# Point mutations in a minibinder against a bacterial ArsR-type protein

The starting design was a 74-residue helical minibinder, modelled against a bacterial HTH arsR-type domain-containing protein. All structures came from a model, and the effects on binding were predicted from those interfaces rather than measured.

Target sequence: MDEMYIDALKALSDPTRLRLFWLVVDAGQRINVAEAMDVIGDTQYNVSRNLKMLHKAGLLTLEKKGKWVYYTLKEQSAPHCQALVNSVKFLPKETFSDVSTRCMMRLSMRVNGECVVGANSEQWLAALEAE

Starting binder sequence: MSLEEKKKLAKEKSEKANKKAADLLKNGASDKELNKAIEELEDIIFEFVEEITDEELKAISYFIQELRKARRAQ

Predicted structure:
């Protein structure tokens, strides 16, 4: 029996992984580890590990570009993964309003659509303080 | 390079870079040395993102965090 659909459900049954998955769904574009760290407010280890678990479960794919590892929704994913993406889109946005706001702030720091600053930069910390 | 060869190389590079990071933290280091060690650890994550174990990722991430703390303290 292929455990792929069980793995996907298990991957999303954790609050941190759900917030990370929601972030990628809501952003509608690729997100790297440094950006996810700043948006979620978590450590390199926790963010990296949880994004890898979402990737291993078939919910995300990864791409290396420049010096960044980016995660995005897996194109042509299995039907159960597509259903999970749709389900997440219906979760209350106010439950994730901090993530949504920080995502918009963090992605505004890109230059020509590319990440140019690492996690916990002075620019990011100043932006959080003004928020 | 085979998957097993990549896993072995990732382990070797992470152990070596972690030891260098530990030595810098213990003995003290310039900002330039700290930045170079951070970059080396980040490059290992980048190169071997799929091959490193959870334990290796945890150790690398720990040292990146400690090196960044040391840089800020200077």
């Amino acid at each position: 029996m292929d455990e792929m659909y069980i793995d996907a459900l298990k991957a999303l049954s954790d609050p941190t992984r759900l917030r990370l998955f929601w972030l990628v769904v809501d952003a509608g574009q690729r997100i790297n580890v440094a950006e996810a760290m700043d948006v979620i407010g978590d450590t390199q280890y926790n963010v990296s590990r949880n994004l890898k678990m979402l990737h291993k479960a078939g919910l995300l794919t990864l791409e290396k570009k420049g010096k960044w590892v980016y995660y995005t929704l897996k194109e042509q994913s299995a039907p159960h993964c597509q259903a999970l993406v749709n389900s997440v889109k219906f979760l209350p946005k106010e439950t994730f309003s901090d993530v949504s706001t920080r995502c918009m702030m963090r992605l505004s720091m890109r230059v020509n659509g590319e990440c140019v600053v690492g996690a916990n930069s002075e620019q990011w910390l100043a932006a959080l303080e003004a928020e | 390079m085979s998957l097993e060869e990549k896993k072995k190389l990732a382990k070797e590079k992470s152990e070596k870079a972690n030891k260098k990071a530990a030595d810098l933290l213990k003995n003290g280091a310039s900002d330039k040395e700290l930045n170079k060690a951070i970059e080396e650890l980040e490059d290992i994550i980048f190169e071997f993102v799929e091959e490193i174990t959870d334990e290796e990722l945890k150790a690398i991430s720990y040292f990146i965090q400690e090196l960044r703390k040391a840089r800020r303290a200077q």

The binder met the target with its second and third helices. On helix 2, Phe46, Val49 and Glu50 lay against target strand residues Leu62, Lys64, Trp68 and Val69. On helix 3, Leu57, Lys58 and Ser61 gathered around target Tyr45, while Asp54 formed a salt bridge with target Arg49. Each mutant was built from and compared with the best design so far, called the reference.

1. Leucine 57 to phenylalanine altered a helix 3 residue that rested against target Tyr45, Ser48 and Arg49. Predicted binding was reduced, and the start remained the reference. The mutant could not be placed reliably, so it is only an inference that the ring was too bulky for this site.

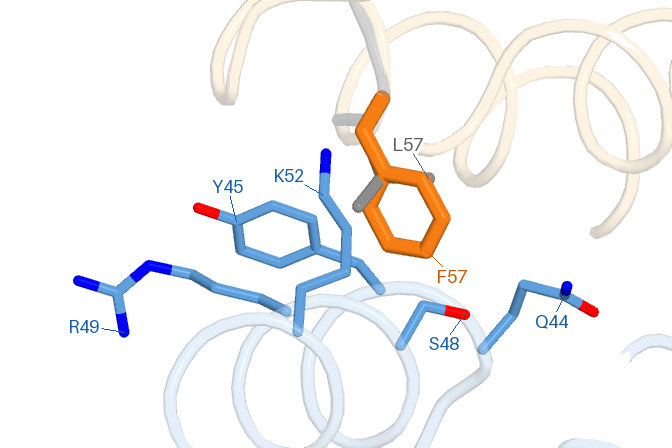
Leucine 57 to phenylalanine, overlaid on the reference pose near target Tyr45, Ser48 and Arg49, with the old side chain gray, the new one orange and target residues blue. The close-ups each come from a single predicted structure, whose polar contacts are dashed; a bond that most other predictions lack is treated as absent in the text.

2. Phenylalanine 46 to asparagine replaced a helix 2 ring that lay against target Lys64 and Trp68. The mutant came out far ahead in the prediction and became the reference. Asn46 hydrogen-bonded to the backbone of target Lys67 and touched Val69, while binder Glu39 gained a salt bridge to Lys67. A small amide probably suited this spot because it could pair with exposed backbone, which a phenyl ring cannot do.

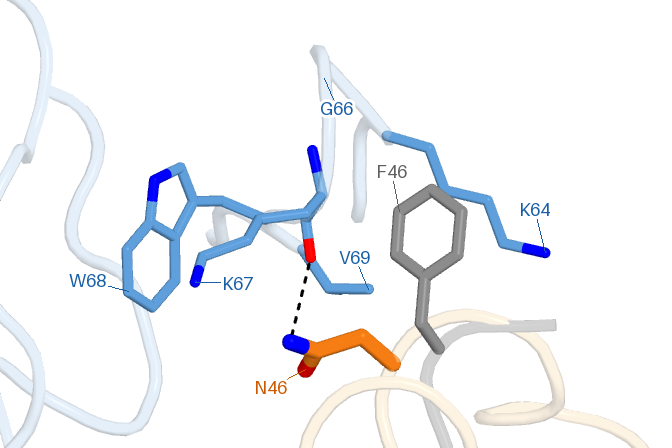
Phenylalanine 46 to asparagine, with target Lys64, Lys67, Trp68 and Val69.

3. Glutamate 50 to aspartate shortened a helix 2 side chain that grazed target His55 and Leu62. This reduced predicted binding, and Glu50 was retained. Asp50 brushed only Leu62. Shorter reach may have mattered, but such faint contacts explain little.

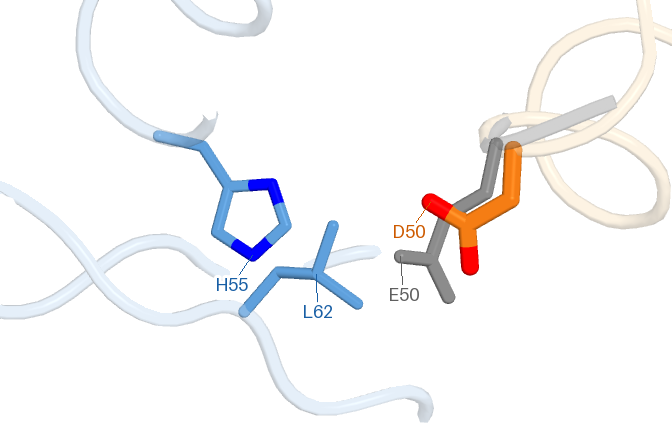
Glutamate 50 to aspartate, beside target His55 and Leu62.

4. Isoleucine 45 to serine, serine 61 to tryptophan and arginine 68 to glutamine were made together. Ile45 on helix 2 had touched target Gln44. On helix 3, Ser61 had sat against target Gln44 and Tyr45, hydrogen-bonding to the latter's backbone, and Arg68 had skimmed target Met37, Ala119 and Asn120. The mutant fell far behind in the prediction and was dropped. No dependable pose emerged. Tryptophan may have crowded the serine's close fit, although no mutation was isolated.

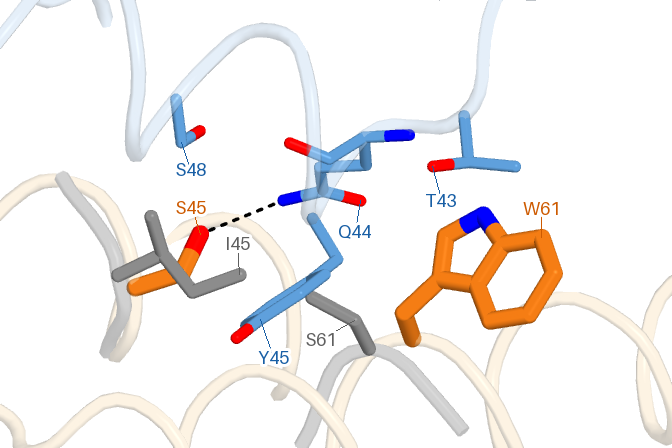
Serine 61 to tryptophan and isoleucine 45 to serine, near target Gln44, Tyr45 and Ser48.

5. Glutamate 47, glutamate 50 and isoleucine 52, in helix 2 and the following loop, were each changed to tyrosine. Glu47 and Ile52 had made backbone hydrogen bonds to target Lys64 and Lys52 respectively, and Glu50 had lightly touched target His55 and Leu62. Predicted binding was greatly reduced, so the reference stood. The model found no convincing placement, perhaps because three large rings were hard to accommodate so close together.

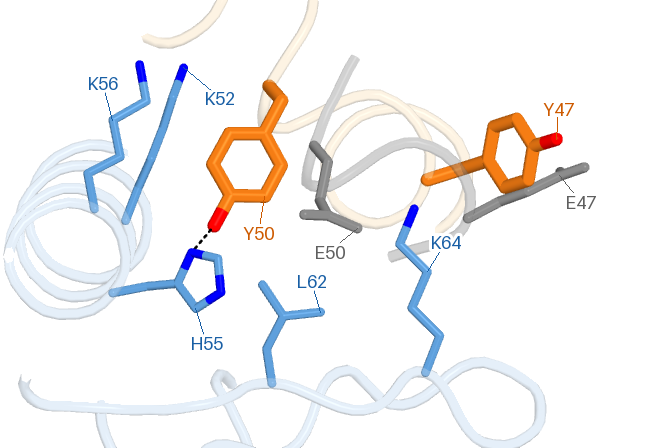
Glutamate 50 to tyrosine and glutamate 47 to tyrosine, with target His55, Leu62 and Lys64.

6. Serine 2 to threonine changed a residue near the binder's amino terminus that had no lasting target contact. Predicted binding was essentially unchanged, and the mutation was not kept. Thr2 also found no steady partner, as expected for a mild substitution away from the interface.

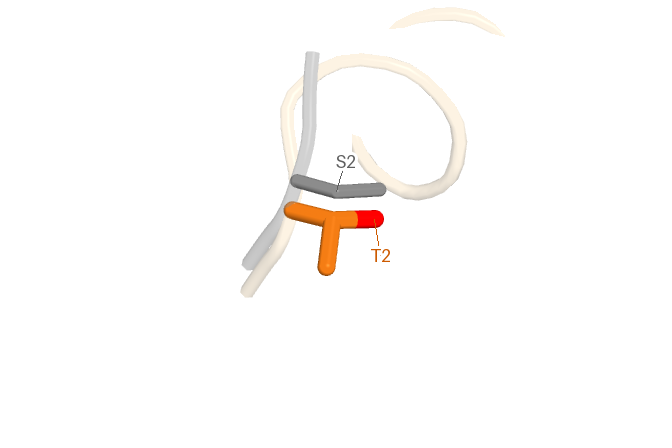
Serine 2 to threonine, with no target residue near enough to draw.

7. Asparagine 46 to methionine exchanged the amide that bonded to the backbone of target Lys67 and touched Val69. The prediction put this mutant far behind, and Asn46 stayed. Met46 lay against target Lys67, Trp68 and Val69 without the hydrogen bond, and binder Val49 lost contact with target Leu62. With both methionine and phenylalanine trailing asparagine, the polar bond appeared to be worth more here than nonpolar bulk.

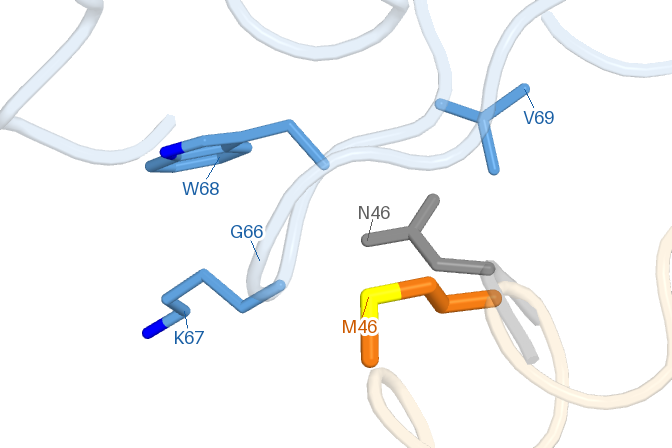
Asparagine 46 to methionine, beside target Lys67, Trp68 and Val69.

8. Arginine 68 to phenylalanine changed a helix 3 residue that only just reached target Met37, Ala119 and Asn120. Predicted binding improved greatly, making this the new reference. Phe68 settled against Ala119 and Asn120, and binder Glu42 and Arg71 gained hydrogen bonds to the backbones of those two residues, respectively. The ring probably seated this target loop better than a flexible, charged chain. That apparently outweighed the loss of binder Ile52's backbone bond to target Lys52 and the approach of binder Asp31 to the like charge of target Glu122.

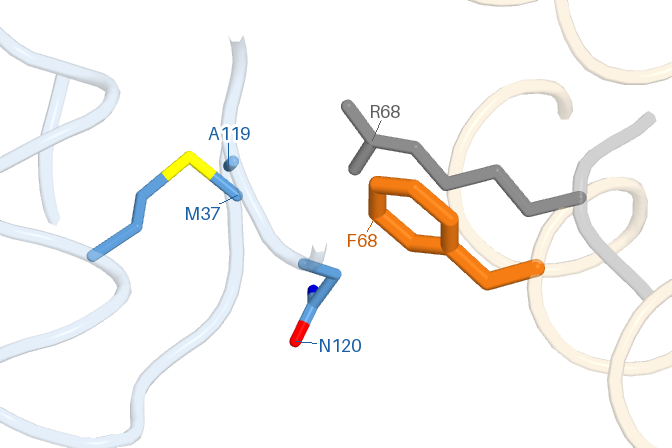
Arginine 68 to phenylalanine, with target Met37, Ala119 and Asn120.

9. Glutamate 39 to glutamine, isoleucine 45 to glutamate and phenylalanine 68 to aspartate were combined. The old residues had supplied, in order, a salt bridge to target Lys67, contact with Gln44, and packing against Ala119 and Asn120. A large reduction in predicted binding left the reference in place. Glu45 hydrogen-bonded to target Gln44 and Ser48, but Gln39 hardly reached Lys67 and Asp68 had no stable contact. Binder Glu42 also lost its bond to target Ala119, and binder Asn46 its contact with Val69. Together these losses probably outweighed the new bonds.

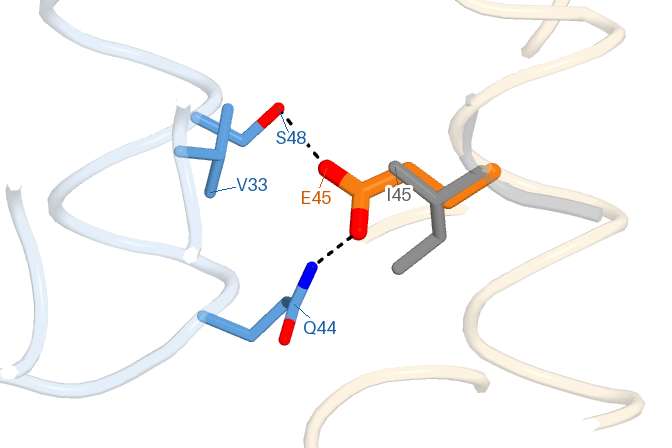
Isoleucine 45 to glutamate, near target Val33, Gln44 and Ser48.

10. Asparagine 46 to methionine was joined by isoleucine 52 to valine and phenylalanine 68 to leucine. Asn46 had engaged target Lys67 and Val69, Ile52 had grazed target Lys52, and Phe68 had covered target Ala119 and Asn120. The mutant came out far behind in the prediction and was set aside. Its pose was uncertain. Met46 had been costly alone and may have sufficed, leaving the effects of the other two unknown.

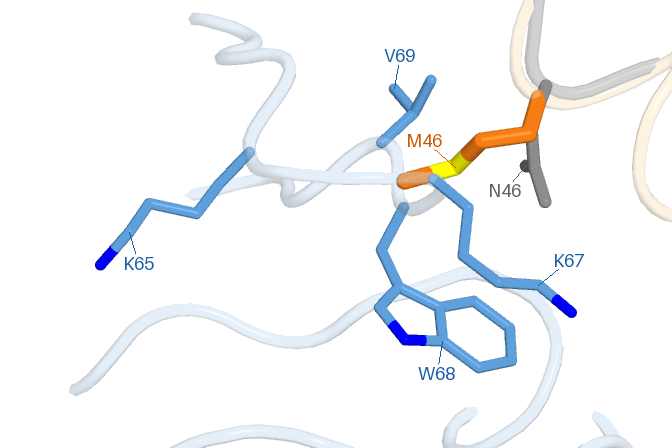
Asparagine 46 to methionine, overlaid on the reference pose near target Lys67, Trp68 and Val69.

11. Isoleucine 45 to alanine on helix 2 came with isoleucine 64 to methionine and glutamine 65 to glutamate on helix 3. Both isoleucines had pressed against target Gln44, and Gln65 had brushed target Thr43. Predicted binding was improved, and all three mutations entered the reference. Ala45 and Met64 still touched Gln44, while Glu65 rested more fully on Thr43. Binder Ser61 gained a hydrogen bond to the Gln44 backbone, and binder Glu42 and Arg71 gained contact with target Gly118 and Glu122, respectively. In exchange, binder Leu57 drew away from target Ser48 and Arg49, and Phe68 from target Ala119. The helices may have resettled around Gln44, but no single mutation could be credited.

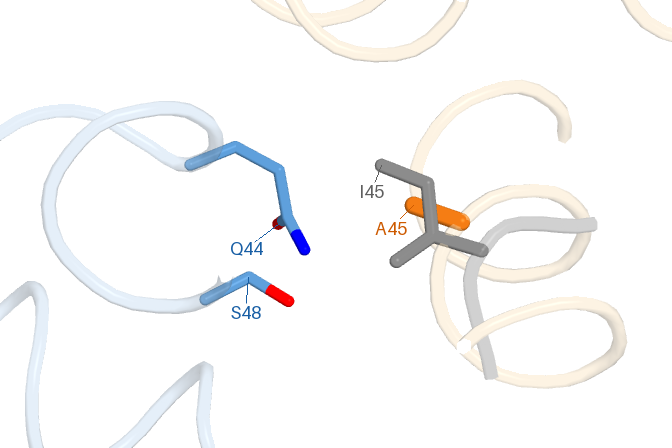
Isoleucine 45 to alanine, beside target Gln44 and Ser48.

12. Lysine 58 to isoleucine, serine 61 to tyrosine and arginine 71 to serine all lay on helix 3. Lys58 had touched target Tyr45, Ser61 had bonded to the target backbone at Gln44 and Tyr45, and Arg71 had bonded to it at Asn120 while touching Glu122. Predicted binding was sharply reduced, and none was retained. The complex could not be modelled with confidence. As in mutant 4, a large ring at position 61 was a plausible cause, though it was never tested alone.

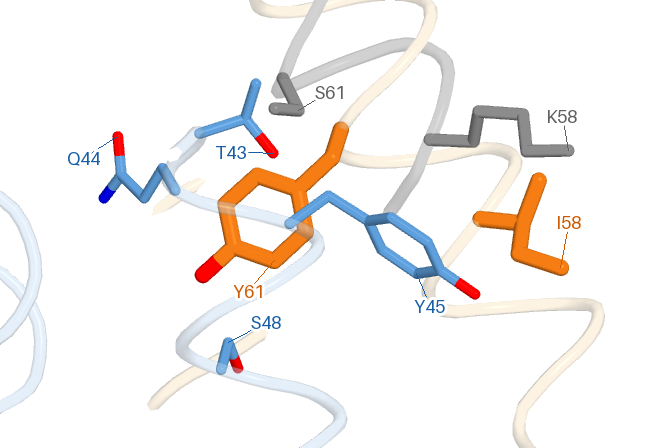
Serine 61 to tyrosine and lysine 58 to isoleucine, with target Thr43, Gln44 and Tyr45.

13. Glutamate 47 to tyrosine, made alone, changed the residue with a backbone hydrogen bond to target Lys64. The mutant came out about level in the prediction, and the reference was kept. Tyr47 preserved that bond, probably because it did not depend on the side chain. Binder Glu42 gained contact with target Trp68, which may have offset the loss of Asn46's bond to target Lys67.

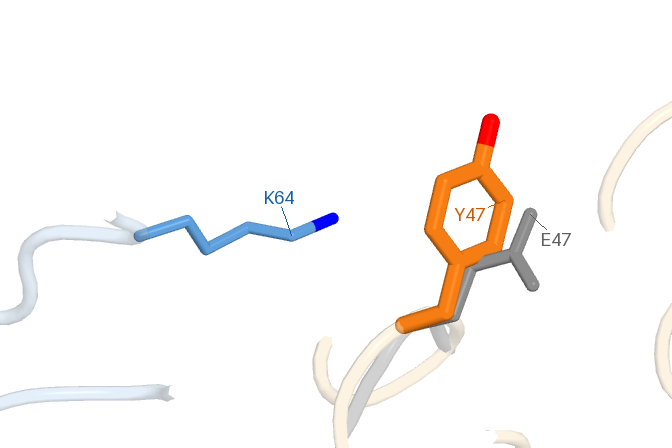
Glutamate 47 to tyrosine, next to target Lys64.

14. Methionine 64 to aspartate replaced a helix 3 side chain lying against target Gln44. The prediction placed it far behind, so Met64 stayed. Asp64 made only glancing contact with target Met37 and Gln44. Binder Asn35 lost a hydrogen bond to target Glu122, and binder Glu42 lost contact with Gly118. A short carboxylate, which is costly to remove from water, probably could not replace the packing of methionine or isoleucine.

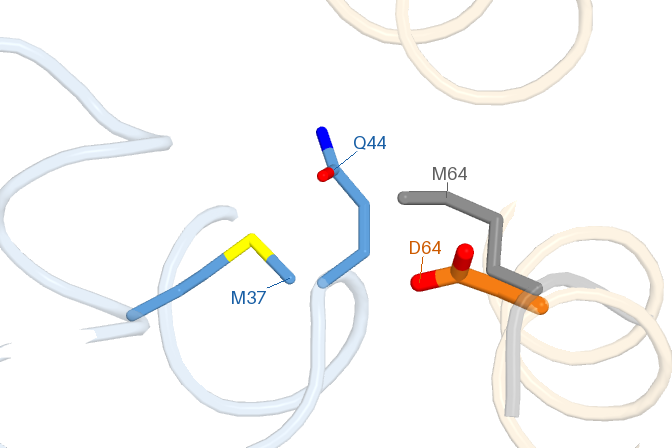
Methionine 64 to aspartate, with target Met37 and Gln44.

15. Glutamate 15 to lysine, alanine 29 to glycine and glutamate 65 to arginine were made together. Glu15 on helix 1 and Ala29 in a loop had no persistent target contact, while Glu65 had rested on target Thr43. Predicted binding barely moved, and the mutations were not carried forward. Lys15 and Gly29 stayed off the interface, and Arg65 skimmed Thr43. The tolerated charge reversal suggested that position 65 did not need an acid.

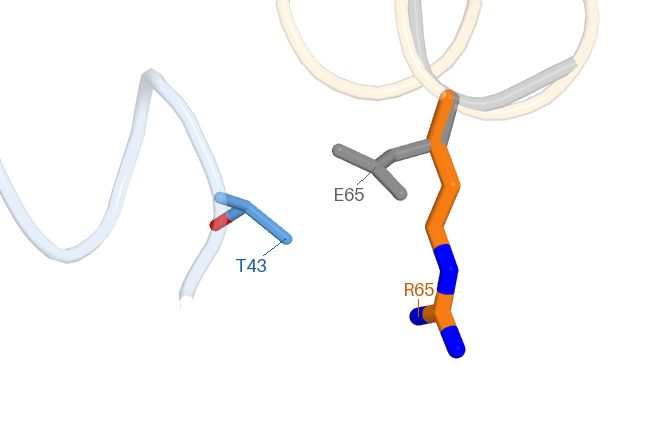
Glutamate 65 to arginine, beside target Thr43.

16. Arginine 71 to lysine changed the helix 3 residue that bonded to the backbone of target Asn120 and touched Glu122. Predicted binding was about the same, and Arg71 remained. Lys71 formed a salt bridge with Glu122, while binder Asn35 lost its bond to that residue and binder Glu42 left target Gly118. The new charge pair may have roughly balanced the losses.

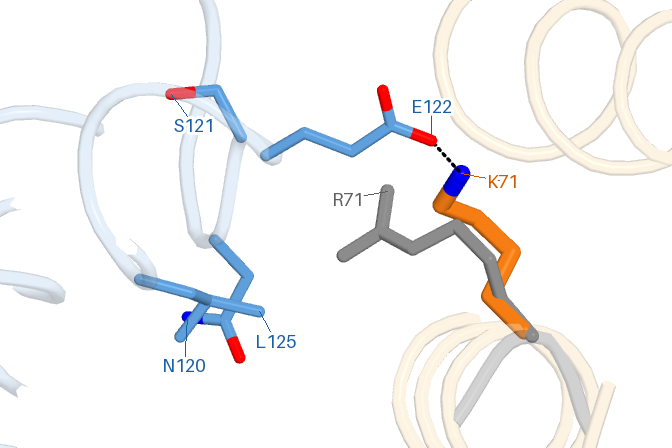
Arginine 71 to lysine, near target Asn120, Ser121 and Glu122.

The best design overall was mutant 11, which came out far ahead of the start in the prediction and had a confidently modelled interface. It differed from the start by Ala45, Asn46, Met64, Glu65 and Phe68.

Final binder sequence: MSLEEKKKLAKEKSEKANKKAADLLKNGASDKELNKAIEELEDIANEFVEEITDEELKAISYFMEELFKARRAQ

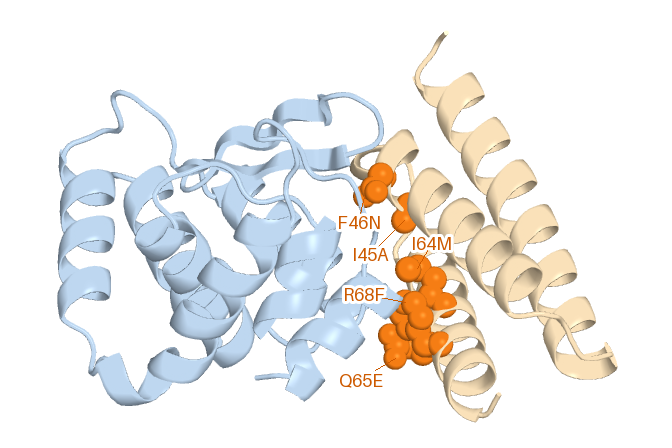
The final complex, with the target pale blue, the binder pale orange and the side chains that differ from the start as orange spheres.

Against this target, the predictions most clearly favored a small hydrogen-bonding amide at binder position 46, facing the backbone of target Lys67, and an aromatic ring at 68, against the target loop around Asn120. Near target Gln44 and Tyr45, they favored a nonpolar chain at 64, leucine at 57 and probably a small hydrogen-bonding residue at 61. In the favored interface, binder acids also met target bases, with Glu39 and Asp43 at Lys67 and Asp54 at Arg49, although none was tested alone. Binder positions 47 and 65 tolerated the changes in mutants 13 and 15, and 71 accepted either arginine or lysine.

The predictions disfavored hydrophobic bulk at binder position 46, phenylalanine at 57, and aspartate at 50 or 64. On the weaker evidence of combined mutations, they also argued against large rings at 61 and against giving up the ring at 68 for aspartate.